# Mutating a nanobody against a DUF465 protein

The target is a DUF465 domain-containing protein from the Rhizobium/Agrobacterium group.

Target sequence: MVERTLEEVVVMKRRDLARLHANEMNAALFPEPERHDDAIADEEKAEIQVTVAEIRERHRQELAAWVEANS

Starting nanobody, numbered sequentially along the chain: QVQLVESGGGLVRTGGSLRLSCAASGSISSDYVVKWYRQAPGLQREWIATIGLGDFVLYASSVEGRFTGSRENEETVYLYLNNLEPEDTAVYYCEVLDIETFKDYWGQGTQVTVSS

Every structure and every effect on binding described here is a computational prediction, not a measurement.

## CDR3 and the target's helices

Will V33->R, L97->F and F102->W together let the binder engage the target more strongly? Binder V33 rests on target F30, L97 grazes target L29, and F102 lies against target I48, Q49 and V52. No, less strongly, the prediction says, so the starting design remains the incumbent, our best so far. The arginine still meets F30, the new phenylalanine finds no steady partner, and the tryptophan keeps the old contacts while hydrogen-bonding to Q49. No single mutation can be blamed.

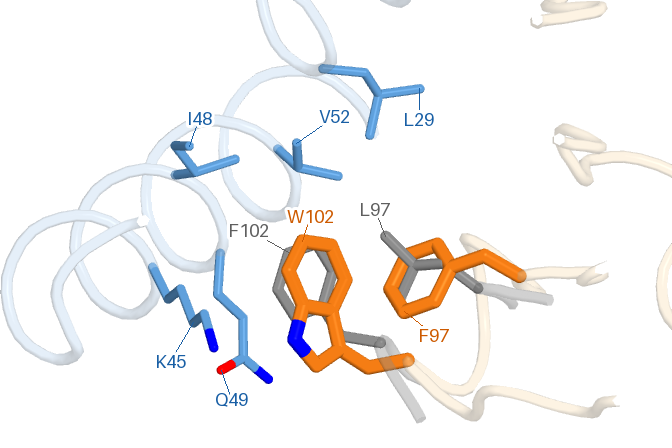
F102->W and L97->F near target L29, K45, I48, Q49 and V52, with old side chains gray, new ones orange and target residues blue. Throughout, dashed lines are the polar contacts of just the one model drawn; some don't hold up in repeat predictions, and the text doesn't count them.

Is the F102->H candidate, with a more polar ring facing target I48, Q49 and V52, a weaker or stronger partner? Weaker, it appears from the model. Histidine keeps only Q49, and although binder E100 gains a salt bridge to target R60, that probably cannot replace the lost hydrophobic packing.

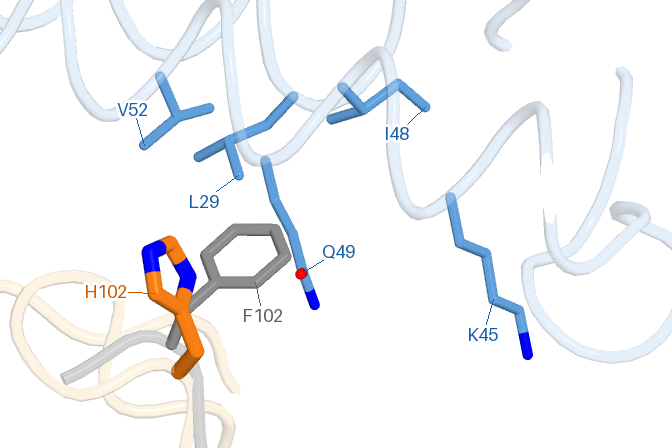
F102->H beside target I48, Q49 and V52.

Is I99->Y a neutral change, given that the binder's isoleucine touches target M25, L29 and R56? No, it's predicted to be highly detrimental. Tyrosine holds on to L29 alone, suggesting that a long, flat ring fits poorly where a compact branched chain sat.

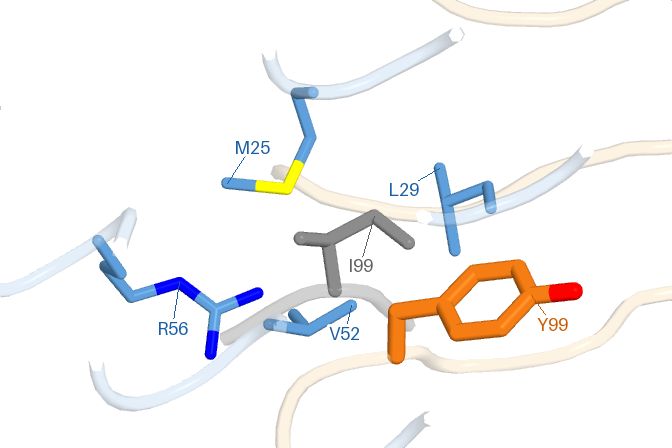
I99->Y among target M25, L29, V52 and R56.

## Around target F30

Any binding benefit from F56->Y, where the binder's CDR2 lies against target N26 and F30? Yes, a predicted benefit, and this candidate becomes the incumbent. Tyrosine keeps the same partners, so the contacts don't explain the gain. Its hydroxyl may simply suit a partly polar setting.

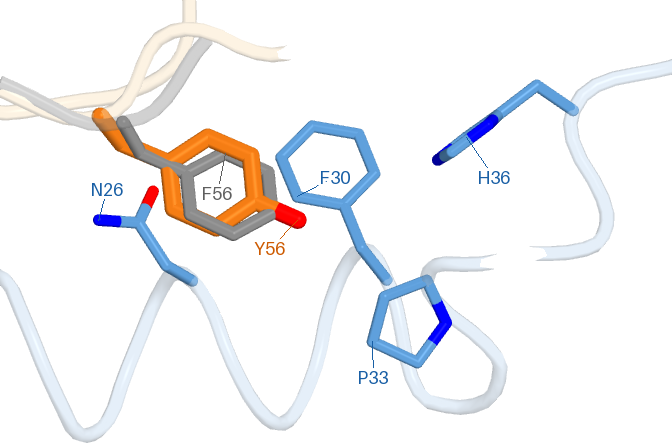
F56->Y with target N26, F30, P33 and H36.

Will Y56->E, replacing that ring on target N26 and F30 with an acid, let the binder engage more strongly? No, far less strongly in the model. Glutamate hydrogen-bonds to N26 but leaves F30, and binder L58 slips off target P33. Contacts gained in CDR3 apparently cannot make up for the missing aromatic packing.

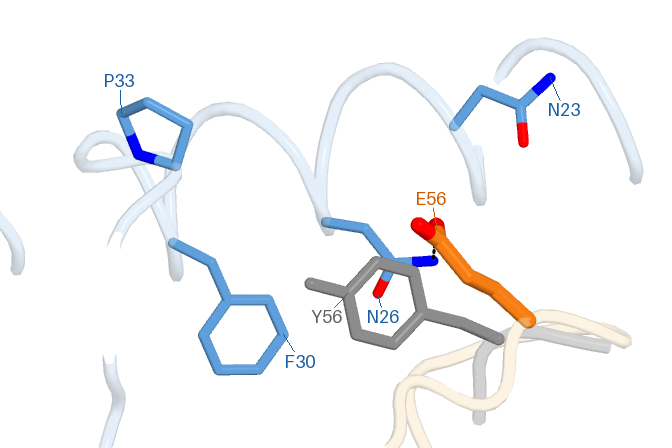
Y56->E near target N23, N26, F30 and P33.

Does Y56->R, putting a positive charge at the same spot by target N26 and F30, make a weaker or stronger partner? Much weaker, by prediction. Arginine also keeps N26 and loses F30. With either charge faring badly, the likely problem is the absent ring.

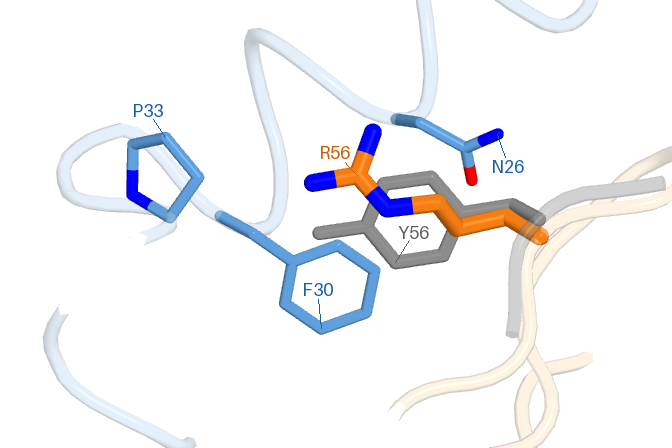
Y56->R near target N26, F30 and P33.

Is K35->V neutral for binding, when this CDR1 lysine leans on target F30? No, it's computed to be detrimental. Valine makes no steady contact, presumably because it is too short, and binder L58 loses target H36.

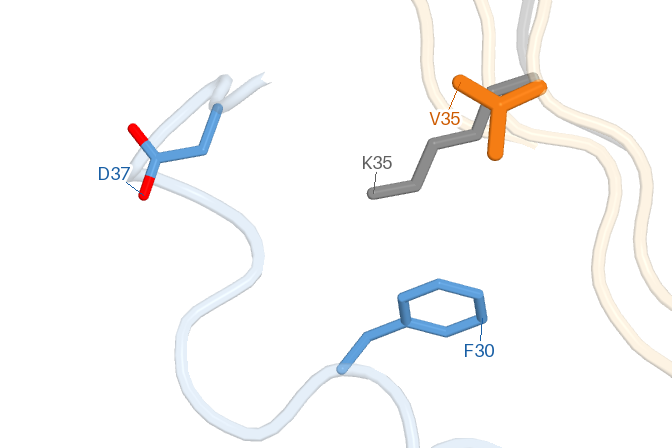
K35->V with target F30 and D37.

## The CDR2 and CDR3 flanks

Any binding benefit from F102->T, a small polar replacement for the ring on target I48, Q49 and V52? None. It's a large predicted liability. Threonine leaves that patch and only brushes target R56. As with histidine, polarity seems unwelcome, though size could matter too.

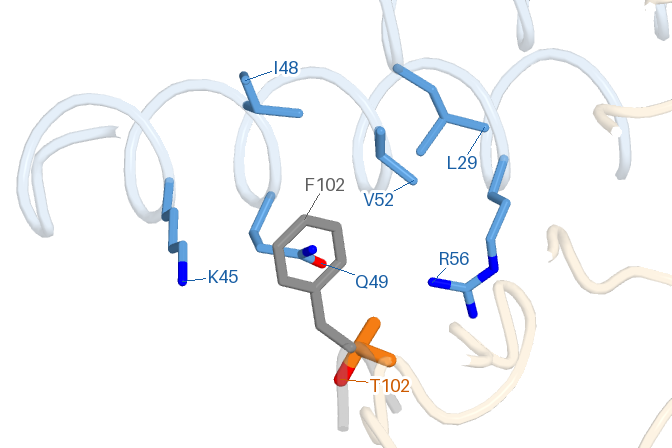
F102->T with target I48, Q49, V52 and R56.

Will G54->M, L58->I and E100->P let the binder engage more strongly? Binder G54 only skims target A22, L58 touches target P33 and H36, and E100 grazes target R56. Yes, more strongly, the model says, and all three enter the incumbent.

Methionine spreads over target A18, R19 and A22, isoleucine keeps P33, and proline settles against R56. Binder D55 gains a salt bridge to target R19, while binder D31 loses one to target R56. Covering more helix is a plausible reason, but the credit belongs to the set.

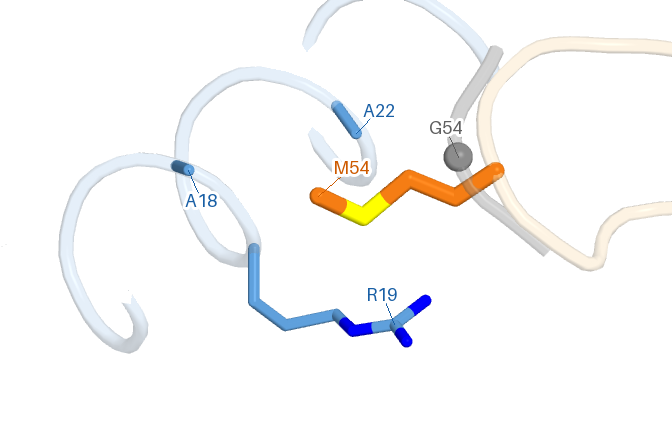
G54->M along target A18, R19 and A22.

Is the Y56->G candidate, stripped of the side chain that meets target N26 and F30, weaker or stronger? Far weaker, it appears from the prediction. Glycine hardly reaches N26, and binder F102 comes away from target V52. The ring may help seat the whole binder.

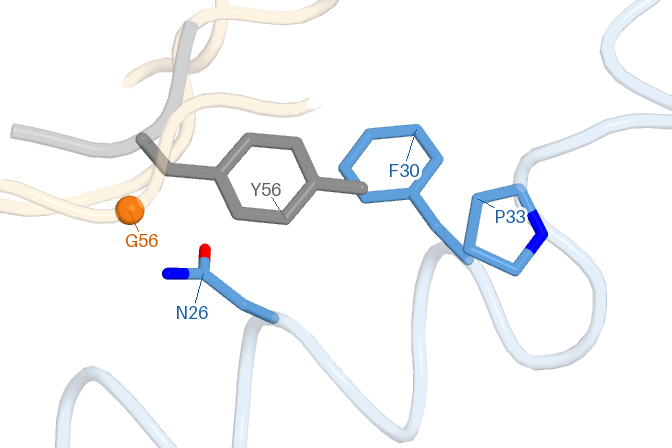
Y56->G near target N26, F30 and P33.

Is the combination of V34->T, M54->G and P100->N neutral? Binder V34 has no steady partner, M54 covers target A18, R19 and A22, and P100 meets target R56. No, it's predicted to be detrimental. Threonine stays out of contact and asparagine hydrogen-bonds to R56, but glycine merely skims A22 and binder D55 loses its bridge to R19. That fits a useful role for methionine without isolating it.

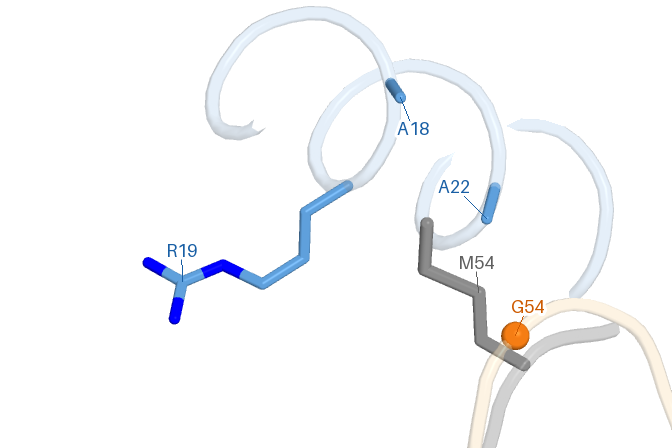
M54->G beside target A18, R19 and A22.

Any binding benefit from I28->E, I99->V and P100->D? Binder I28 makes no steady contact, I99 touches target M25, L29 and R56, and P100 also touches R56. No benefit and no harm are predicted, and the incumbent stays. Glutamate finds no partner, and valine keeps M25 and L29. The new aspartate and binder D31 form salt bridges with target R56, while binder L53 loses target A22. Gains and losses may cancel.

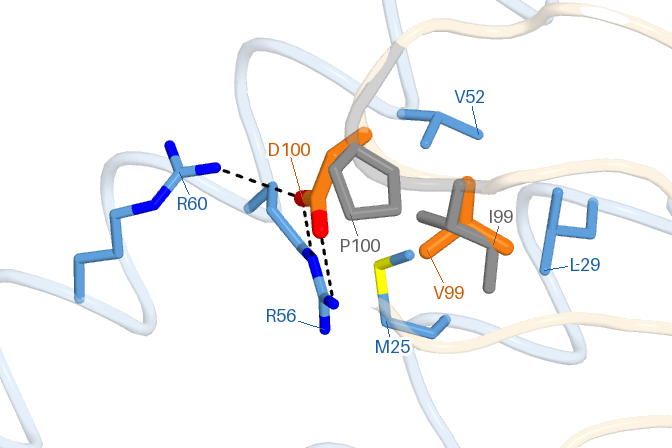
I99->V and P100->D with target M25, L29, R56 and R60.

## CDR1, CDR3 and the central target surface

Will V33->T strengthen engagement, where the binder's valine now touches target L29 and F30? No, the modelled binding is about as strong, and valine is kept. The similarly shaped threonine retains F30 without L29, so this position seems to tolerate a little polarity.

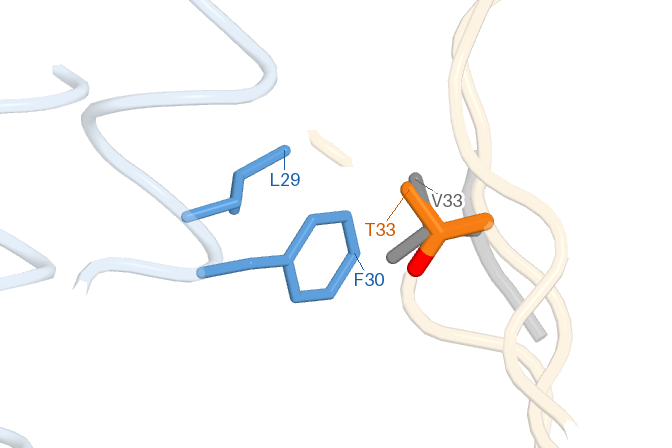
V33->T beside target L29 and F30.

Is the F102->V candidate, with a small hydrocarbon replacing the ring on target I48, Q49 and V52, a weaker or stronger partner? Stronger, it appears in the model, and it becomes the incumbent. Valine keeps the whole patch. Binder K35 gains hydrogen bonds to the backbone of target R35 and H36, and binder D31 regains its bridge to target R56, though I99 loses that arginine.

A compact side chain may let the binder settle more snugly. Threonine has nearly the same shape and fared much worse in an earlier incumbent, which suggests that being nonpolar matters.

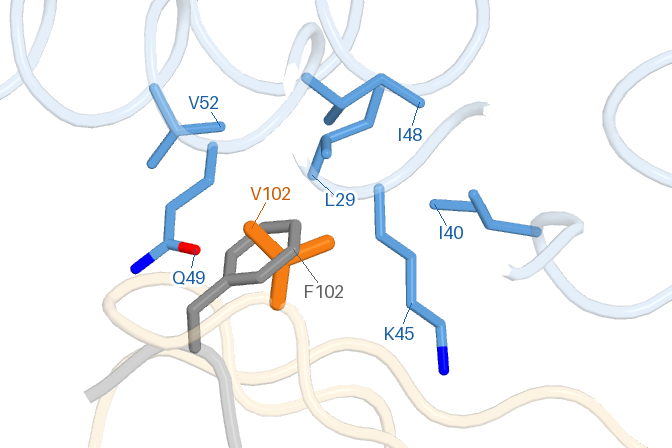
F102->V with target I40, K45, I48, Q49 and V52.

Is D104->H neutral, given the binder aspartate's salt bridge to target K45? No, it's expected to be severely detrimental. Histidine only brushes target D37. Binder K35 shifts toward target F30 and D37, giving up backbone hydrogen bonds to target H36 and D38. The lost charge pair probably anchored this side of the interface.

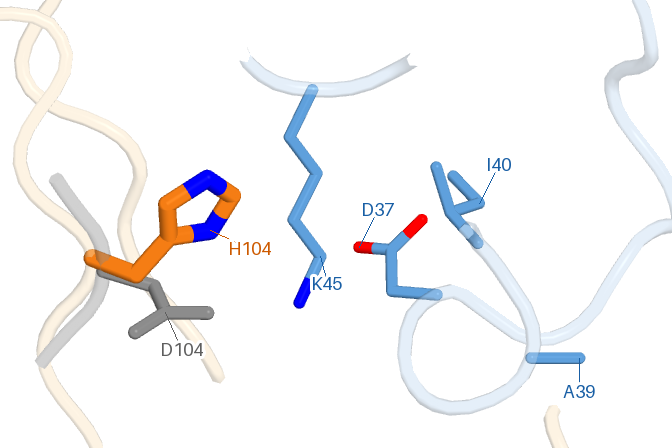
D104->H near target D37, A39, I40 and K45.

Any binding benefit from K35->T, M54->E and Y56->S? Binder K35 bonds to the backbone of target R35, H36 and D38, and M54 covers target A18, R19 and A22. Binder Y56 touches target N26 and F30 and now hydrogen-bonds to H36. None. The set is a large predicted liability. The binder takes a different pose, in which threonine and glutamate have no steady partners and serine touches only F30. Removing several supports at once probably unseats it, but their shares cannot be separated.

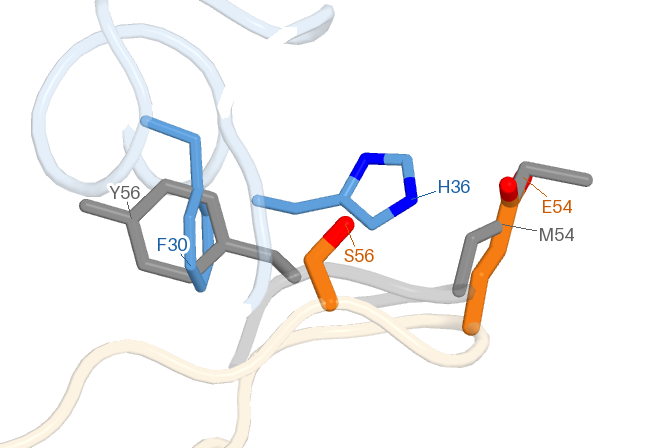
Y56->S and M54->E with target F30 and H36, the old binder laid onto the new pose.

Will V102->A, trimming the side chain on target I48, Q49 and V52, let the binder engage more strongly? No, far less strongly, by prediction. Alanine retains only Q49, and binder K35 loses its hold on target R35 and H36. A lone methyl is apparently too short to reach the hydrophobic residues.

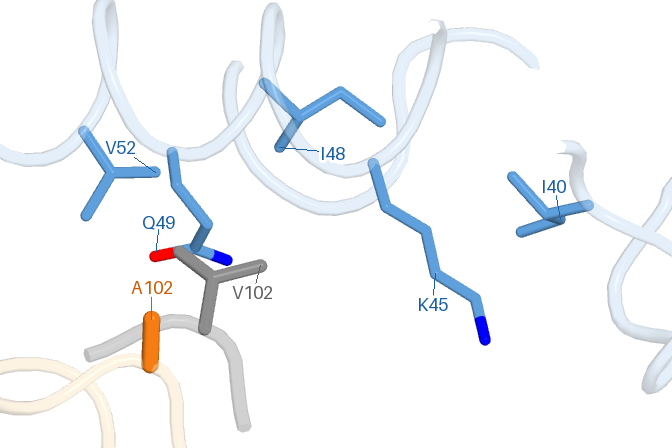
V102->A with target I48, Q49 and V52.

## What this target wants

The best design carries F56->Y, G54->M, L58->I, E100->P and F102->V. It is predicted to bind far better than the start, with a confidently modelled interface.

Final sequence: QVQLVESGGGLVRTGGSLRLSCAASGSISSDYVVKWYRQAPGLQREWIATIGLMDYVIYASSVEGRFTGSRENEETVYLYLNNLEPEDTAVYYCEVLDIPTVKDYWGQGTQVTVSS

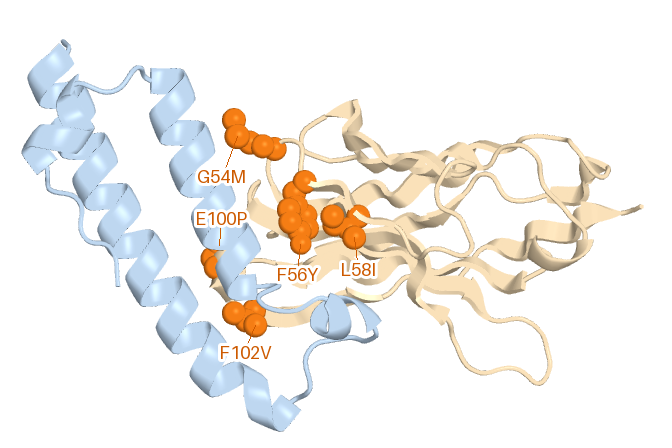
The final complex, with the target pale blue, the binder pale orange and side chains that differ from the start as orange spheres.

The predictions favor an aromatic ring at binder position 56, preferably tyrosine, against target N26, F30 and H36. At binder 102 they favor a nonpolar side chain that reaches target I48 and V52, with valine ahead of phenylalanine. Binder 99 suits a branched aliphatic residue on target M25 and L29. Methionine at binder 54, along target A18, R19 and A22, looks useful, though it was only tested alongside other mutations.

Around that packing, the predictions favor keeping binder K35, which reaches the backbone of target R35, H36 and D38, and binder D104, which pairs with target K45. They argue against charge or glycine at 56, histidine, threonine or alanine at 102, tyrosine at 99, and shortening K35. A new hydrogen bond or salt bridge is not, in these models, a dependable trade for lost hydrophobic contact.